# A minibinder against a Lactobacillaceae glycosyl transferase

A phenylalanine stands on a helix near the C-terminal end of the target, a glycosyl transferase family protein from Lactobacillaceae. Its ring was one anchoring point for the starting design, a helical minibinder of 88 residues. Every structure and outcome described here was computed, and none comes from a binding measurement.

Target sequence: MKIFVTVATHEQSFTRLMKQIELAAKDNPQDEFYVQYGYSVVPTGKNIHCEKFMTYSHMKEMYQKCDCVVMHAGPASMFDALNAKITPIIVPRYHDLNEHVNNHQVEFTKFLESKAFPIIAVYKDDSLEGALDDVRKGMAVKGYKSHQQKFCSDLENIIEQLMP

Starting binder: MSKKEKKIEKLIEILEIIIEEIGEDSSVLEEQIDEVEELLEKAKDAFEEGNEKKVKKFFRKIVKVFRSHPEFDGGEAFQFLLEKYMMQ

The two are predicted to dock like this:
């Protein structure tokens, strides 16, 4: 299985995720891991391929090439994965683990789960390997339409209603 | 605070969440993220001064940036934040 891993550009290291990637790669030598590591520690392994930053077009190529994506709880990245029909495995960053300045990613991930969004959430006590196994069993995402135009229109209407 | 002022403050908070999550998620929009962050800070300052006209002005500029850059798309997640906290 080909796994894309992305942690975007957040300054705090995502060491917890990178350690889990190293373990999963070791336990699954037939898998290939493609890791965009940003400012995080660099995971090592024979089947781990790392790049610090990627252009947007390169990231889109990875969504087409890979069978799944492991990502932080970034809304834009999640939409890109869902739009590309690749299952997003969401690993939210935690404040008390020094991964983020707040717990917004955890709250956001729990919210998406409560709405049955087609994601696989991996919280700090969960196993990434379990999520990867779910994808190997053929877990698929449903079609997902952008809400960008509706969001902008509704935001504009709220502004006009609050401040006529 | 009035109900209106509480809603404006909540909208600032929601926009902070959206901008922070996009900024952490994309390295190719840094200039646009910086622009929206600056506009939001000006809106926060105007809100603290009680200058509603300026708050509205800066919010409208933020929407213009979102419309011009479809890369600022959180999909259904951003829409839900708006519906849950602002449209009820």
């Amino acid at each position: 299985m080909k796994i894309f891993v992305t942690v975007a550009t957040h300054e705090q290291s995502f060491t917890r995720l990178m350690k889990q990637i190293e373990l999963a790669a070791k336990d699954n030598p037939q898998d290939e891991f493609y890791v965009q590591y940003g400012y995080s520690v660099v995971p090592t392994g024979k089947n781990i391929h790392c790049e610090k930053f990627m252009t947007y077009s390169h990231m889109k190529e990875m969504y087409q090439k890979c069978d799944c994506v492991v990502m932080h709880a970034g809304p834009a990245s999640m939409f890109d994965a869902l739009n590309a029909k690749i299952t997003p495995i969401i690993v939210p960053r935690y404040h008390d683990l020094n991964e983020h300045v707040n717990n917004h990613q955890v709250e956001f991930t729990k919210f998406l789960e409560s709405k049955a969004f087609p994601i696989i959430a991996v919280y700090k006590d969960d196993s990434l390997e379990g999520a990867l196994d779910d994808v190997r069993k053929g877990m698929a995402v449903k079609g997902y339409k952008s809400h960008q135009q509706k969001f902008c229109s509704d935001l504009e209407n709220i502004i006009e209603q609050l401040m006529p | 605070m009035s109900k209106k002022e509480k809603k404006i403050e909540k909208l600032i908070e929601i926009l902070e969440i959206i901008i922070e999550e996009i900024g952490e998620d994309s390295s190719v929009l840094e200039e646009q993220i910086d622009e929206v962050e600056e506009l939001l800070e000006k809106a926060k300052d105007a809100f603290e001064e009680g200058n509603e006209k300026k708050v509205k002005k800066f919010f409208r500029k933020i929407v213009k940036v979102f419309r011009s850059h479809p890369e600022f798309d959180g999909g259904e997640a951003f829409q839900f934040l708006l519906e849950k906290y602002m449209m009820q």

That phenylalanine, F151, shared a hydrophobic stretch of the target with L155, I159 and M163, along which the binder's helix 3 lay. Binder helix 4 reached target F108 and F111, while the end of helix 1 met a more polar patch around target H72 and S77. Each trial made one mutation in the binder and was compared with the best design so far.

## Helix 1 beside target H104

Trial 1 was I17T, replacing an isoleucine that rested against target H104. The mutation was predicted to be tolerated, with no real gain or loss, and was not kept. The smaller threonine made no lasting contact, which suggests that this packing contributed little.

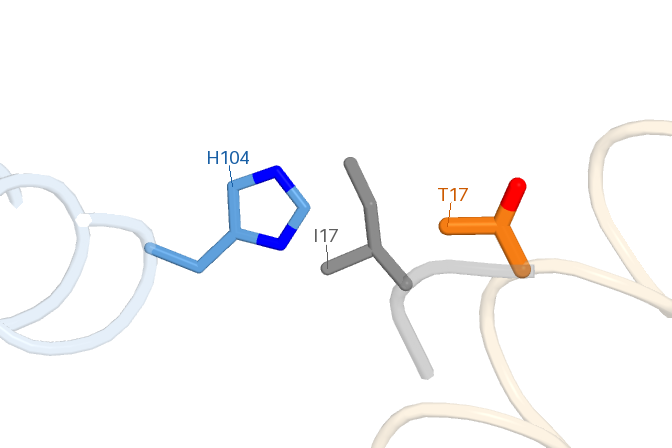
I17T beside target H104, with the old side chain in gray, the new one in orange and target residues in blue. The close-ups each come from a single predicted structure, whose polar contacts are dashed; the discussion ignores those that don't recur across predictions.

In trial 2, E21Q removed the charge from a glutamate that only grazed target P75, H100, H104 and Q105. Predicted binding hardly moved, and E21 stayed. Glutamine settled against target P75 and F108, but binder I17 left H104 and binder E24 lost hydrogen bonds to target T9 and H10. The gains and losses may have cancelled.

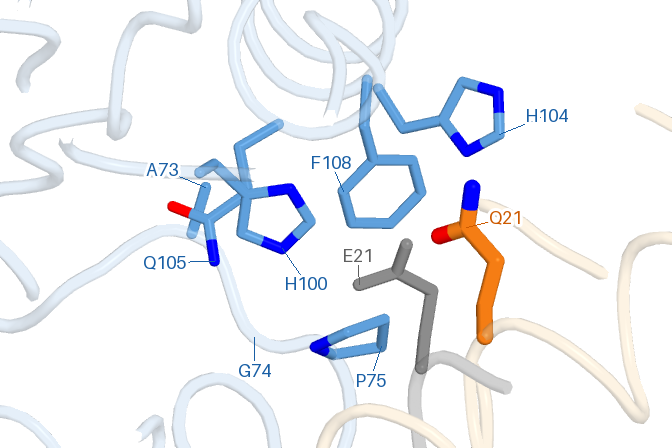
E21Q among target residues including P75, H104 and F108.

## Helix 3 along the hydrophobic stretch

Binder F66 lay against target F151 and L155, with its backbone hydrogen-bonded to Q148. Trial 3 made F66T, which was predicted to be damaging and was discarded. No reliable pose emerged, so the new contacts are unknown. A small, polar threonine probably could not cover the nonpolar surface that the ring had buried.

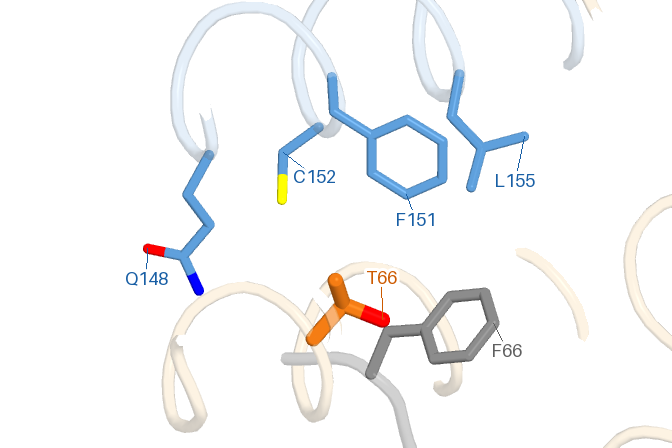
F66T with target Q148, F151, C152 and L155.

Trial 4, V55I, enlarged a valine that touched target M163. Affinity was expected to stay much the same, so valine remained. Isoleucine met the same methionine, and its extra carbon found no new partner.

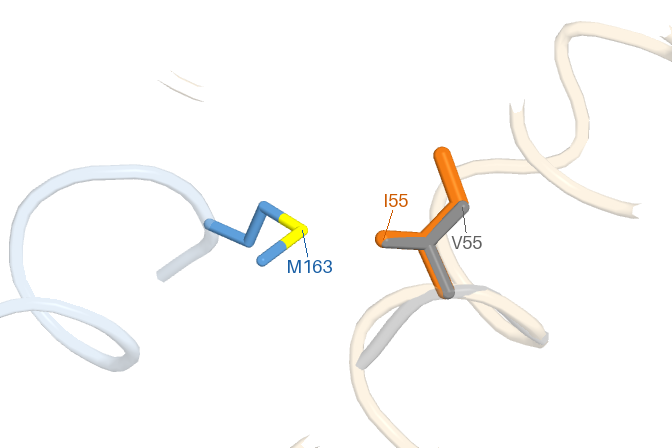
V55I beside target M163, with the old binder laid onto the new pose.

Trial 5 tested K56F. The lysine formed a salt bridge with target E160, leaned on M163 and hydrogen-bonded to the backbone of M163 and P164. The swap was predicted to diminish binding and was dropped. The complex could not be modelled with confidence, but a likely reason is that phenylalanine offers neither a positive charge nor a side-chain hydrogen-bond donor.

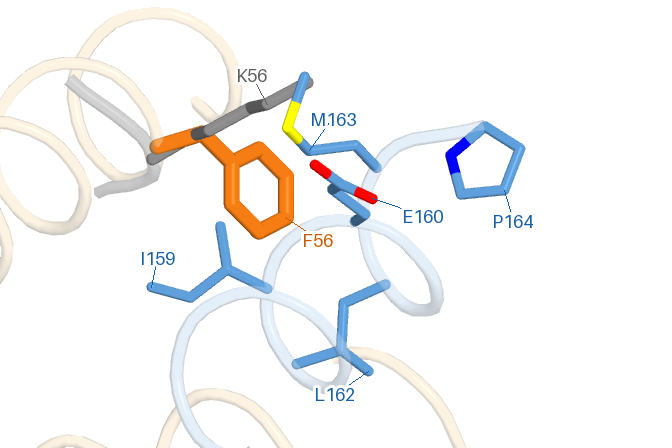
K56F near target E160, M163 and P164.

## The binder's loops and the tip of helix 1

In trial 6, S27T added a methyl group to a loop serine that just brushed target M54. This was predicted to be neutral and was not adopted. Threonine came near target T9, M54, T55, Y56 and M59 without engaging any firmly, as might be expected at the rim of an interface.

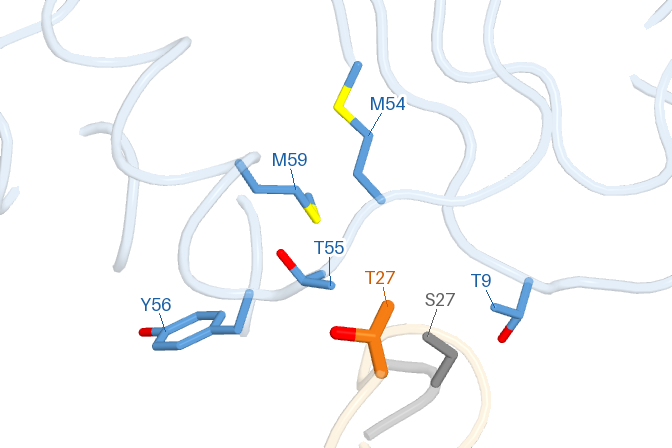
S27T with target T9, M54, T55, Y56 and M59.

Binder F72, in the loop before helix 4, had only a glancing contact with target Q148. Trial 7, F72L, was predicted to be tolerated but no better, so F72 stayed. Leucine was equally detached, while binder F66 lost its packing on target L155 and binder R67 its hydrogen bond to target S153. The ring at 72 apparently did little for the interface.

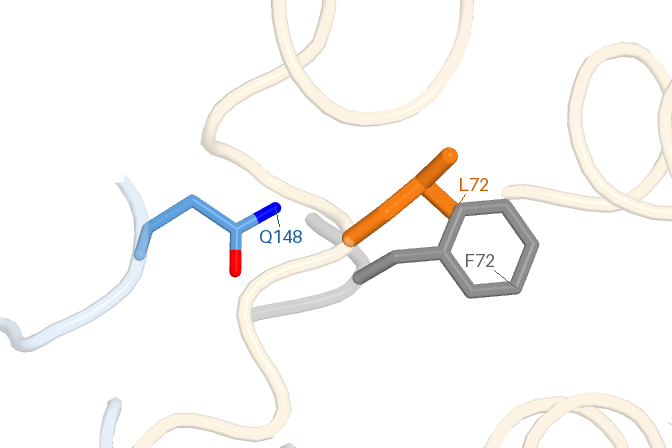
F72L beside target Q148.

Trial 8 was D25L, at the tip of helix 1. The aspartate nestled against target G74, A76 and S77, hydrogen-bonding to H72, S77 and the backbone of A76 and S77. Leucine was expected to reduce affinity and was rejected. It yielded no trustworthy pose. Although similar in size to aspartate, its side chain cannot accept hydrogen bonds, so it would probably leave these polar groups without a partner.

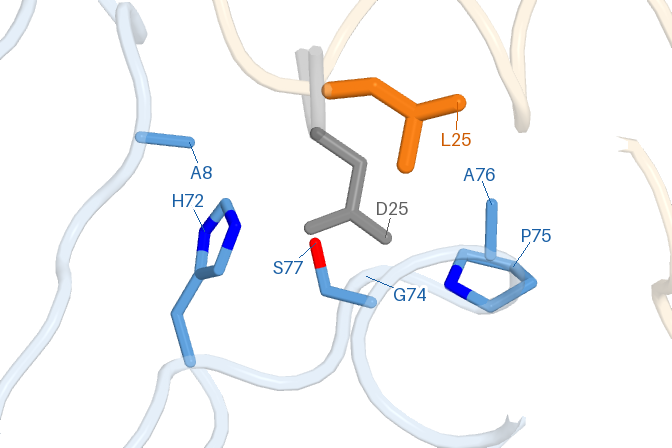
D25L among target residues including H72, G74, A76 and S77.

## Helix 4 and the turn leading into it

Trial 9 introduced A77F where a binder alanine touched target F108. The mutation was predicted to boost binding by a large margin, and it became the best design so far. The new ring packed on target P75 as well as F108, probably filling nonpolar space that a methyl group left empty.

The surroundings shifted too. Binder E21 gained hydrogen bonds to target N102 and H104, and binder I22 reached target P75. Meanwhile binder D25 lost its packing on target A76, and binder R67 its bond to target S153.

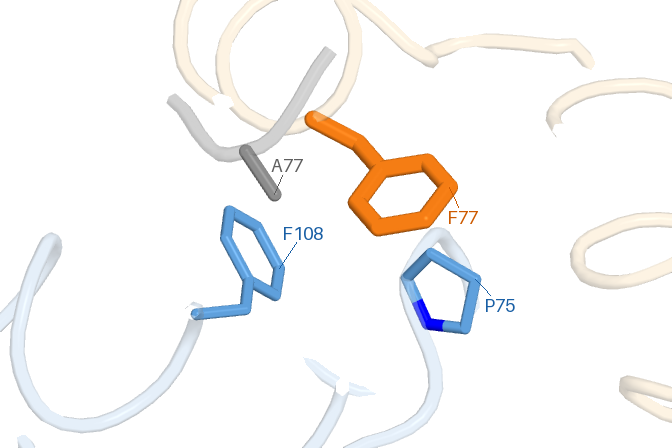
A77F with target P75 and F108, the old binder laid onto the new pose.

Building on that design, trial 10 made G74L at a binder glycine that scarcely reached target F151. It was predicted to be advantageous and was carried forward. Leucine packed on F151, plausibly burying surface that glycine, with no side chain, could not. Binder K4, R67 and D73 also gained contacts with target L162, Q148 and N83 respectively, although binder I22 slipped off target P75.

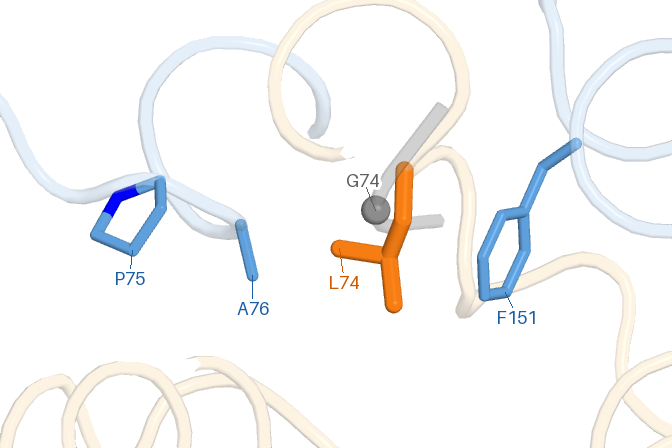
G74L with target P75, A76 and F151.

Binder F80 already rested on target H104, E107, F108 and F111 when trial 11 made F80W. No clear change in affinity was expected, and phenylalanine was retained. Tryptophan touched the same residues, while binder K4 and K84 lost their packing on target L162 and H104. The smaller ring seemed sufficient here.

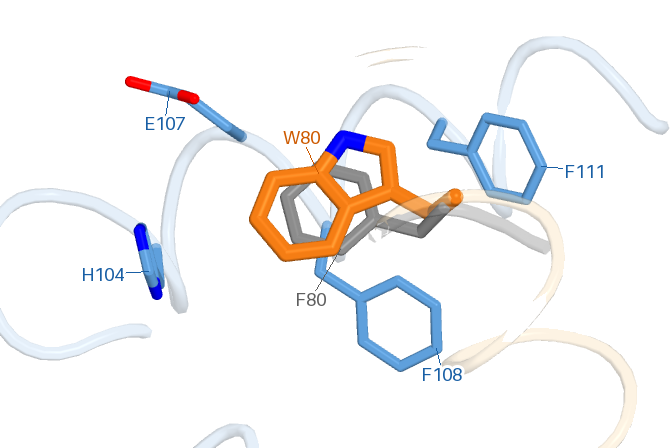
F80W against target H104, E107, F108 and F111.

Trial 12, E83W, replaced a binder glutamate in faint contact with target F111. The prediction was for essentially unchanged binding, and the mutation was set aside. Tryptophan did pack on F111, but binder Q79 left that ring and hydrogen-bonded to target D154. One contact may simply have displaced another.

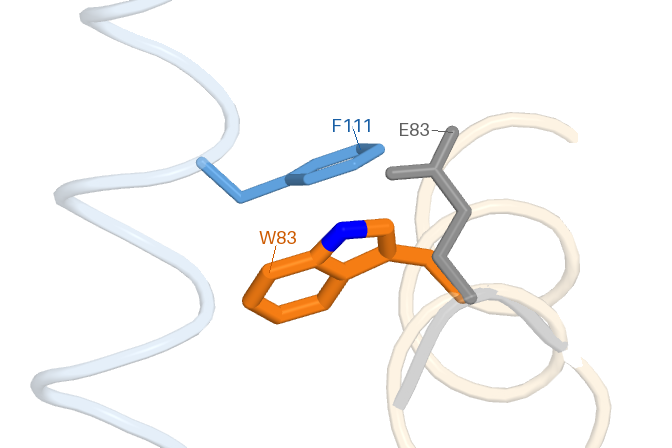
E83W beside target F111.

## The rim, from target Y56 to H147

Trial 13 returned to binder S27, now lying loosely beside target Y56, with S27G. Glycine was predicted to be tolerated, without benefit, so serine stayed. A backbone-to-backbone hydrogen bond formed with Y56. Together with the threonine result, this suggests that the side chain here mattered little.

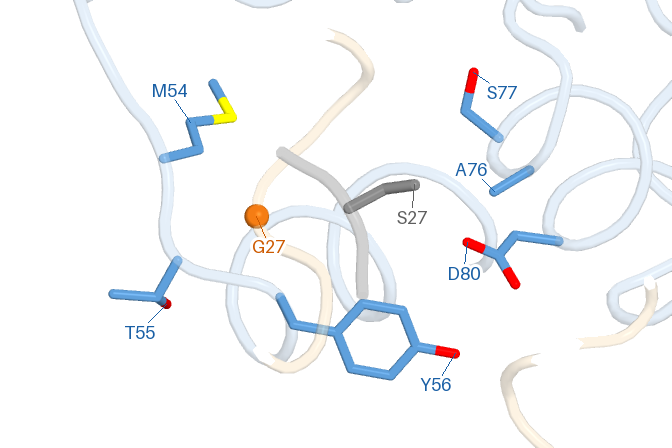
S27G among target residues including M54, T55 and Y56.

At the start of helix 4, binder G75 made only fleeting contact with target H147 and F151. Trial 14, G75W, was expected to enhance affinity and joined the best design so far. The indole spread over target H147, K150, F151 and D154 and hydrogen-bonded to D154. A broad ring with an NH donor probably suited this partly polar surface. Binder E83 also packed on target F111 and took over from binder E76 in a salt bridge with target K115, while binder F78 lost touch with D154.

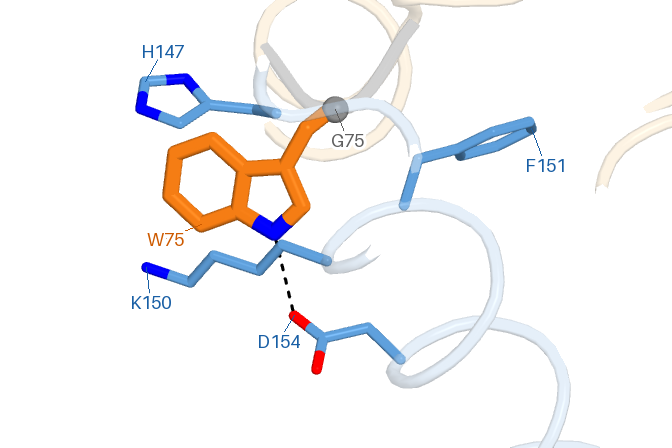
G75W with target H147, K150, F151 and D154.

Trial 15, V28F, enlarged a loop valine that sat against target Y56. Predicted affinity stayed level, and the mutation was not kept. Phenylalanine packed on the same tyrosine, and binder E24 gained a hydrogen bond to target H100. The contacts do not explain why these changes brought no benefit.

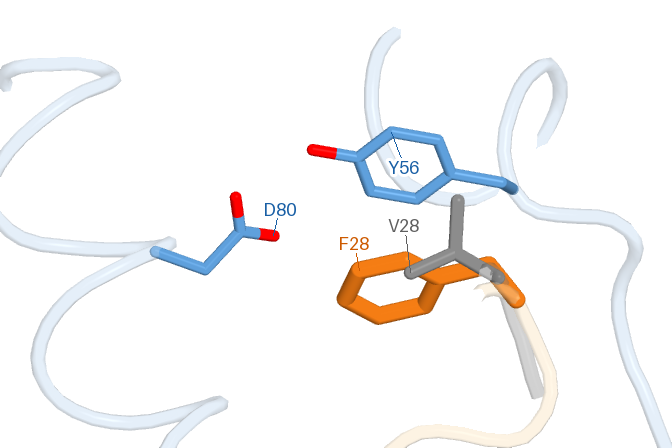
V28F with target Y56 and D80.

## The end of helix 3 beside target E156

Binder R67 packed on target C152, formed a salt bridge with E156 and hydrogen-bonded to Q148 through its backbone. Trial 16 made R67K, which was predicted to leave binding about where it was, so arginine remained. Lysine, also long and positive, reproduced all of these interactions.

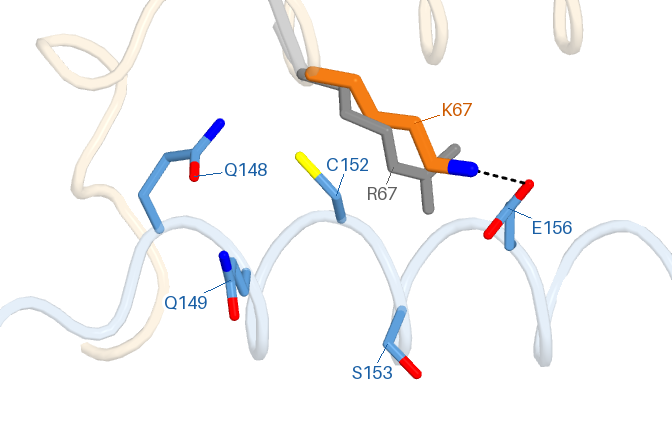
R67K near target Q148, C152 and E156.

Trial 17, R67I, removed the charge from the same arginine, the partner of target E156. This too was predicted to be tolerated with no gain, and was not adopted. The salt bridge vanished, the C152 packing and backbone bond survived, and binder Q79 hydrogen-bonded to target D154. Both variants suggest that the charge at 67 was dispensable.

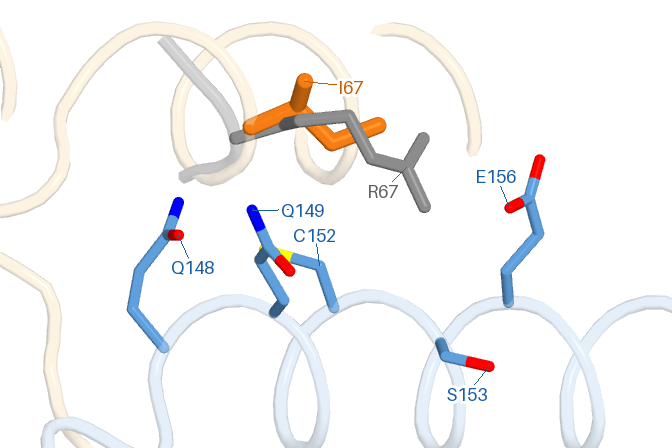
R67I near target Q148, C152 and E156.

## What this target wants from a binder

The best design overall was that of trial 14, carrying A77F, G74L and G75W. It was predicted to bind far better than the starting design, with a confidently modelled interface.

Final binder: MSKKEKKIEKLIEILEIIIEEIGEDSSVLEEQIDEVEELLEKAKDAFEEGNEKKVKKFFRKIVKVFRSHPEFDLWEFFQFLLEKYMMQ

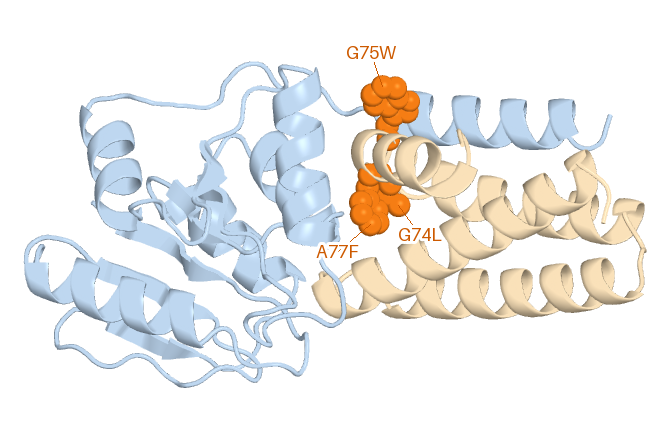
The whole final complex, with the target in pale blue, the binder in pale orange and side chains that differ from the start as orange spheres.

The predictions favor large hydrophobic side chains in place of the small residues around the start of helix 4. Above all they favor phenylalanine at binder position 77, against target P75 and F108. They also favor leucine at 74 against target F151, and tryptophan at 75, where it can cover F151 and hydrogen-bond to target D154.

They further favor keeping binder F66 on target F151 and L155, D25 as a hydrogen-bond acceptor at target H72 and S77, and K56 as a positive partner for target E160. Shrinking the first to threonine, or making the other two hydrophobic with leucine and phenylalanine, is best avoided, though only one replacement was tried at each.

Extra bulk at binder positions 28, 55, 80 and 83 brought no predicted gain, and positions 17, 21, 27, 67 and 72 accepted the substitutions tried. On this surface, the predictions favor filling unoccupied space near target F108 and F151 while preserving the polar anchors at D25 and K56 of the binder.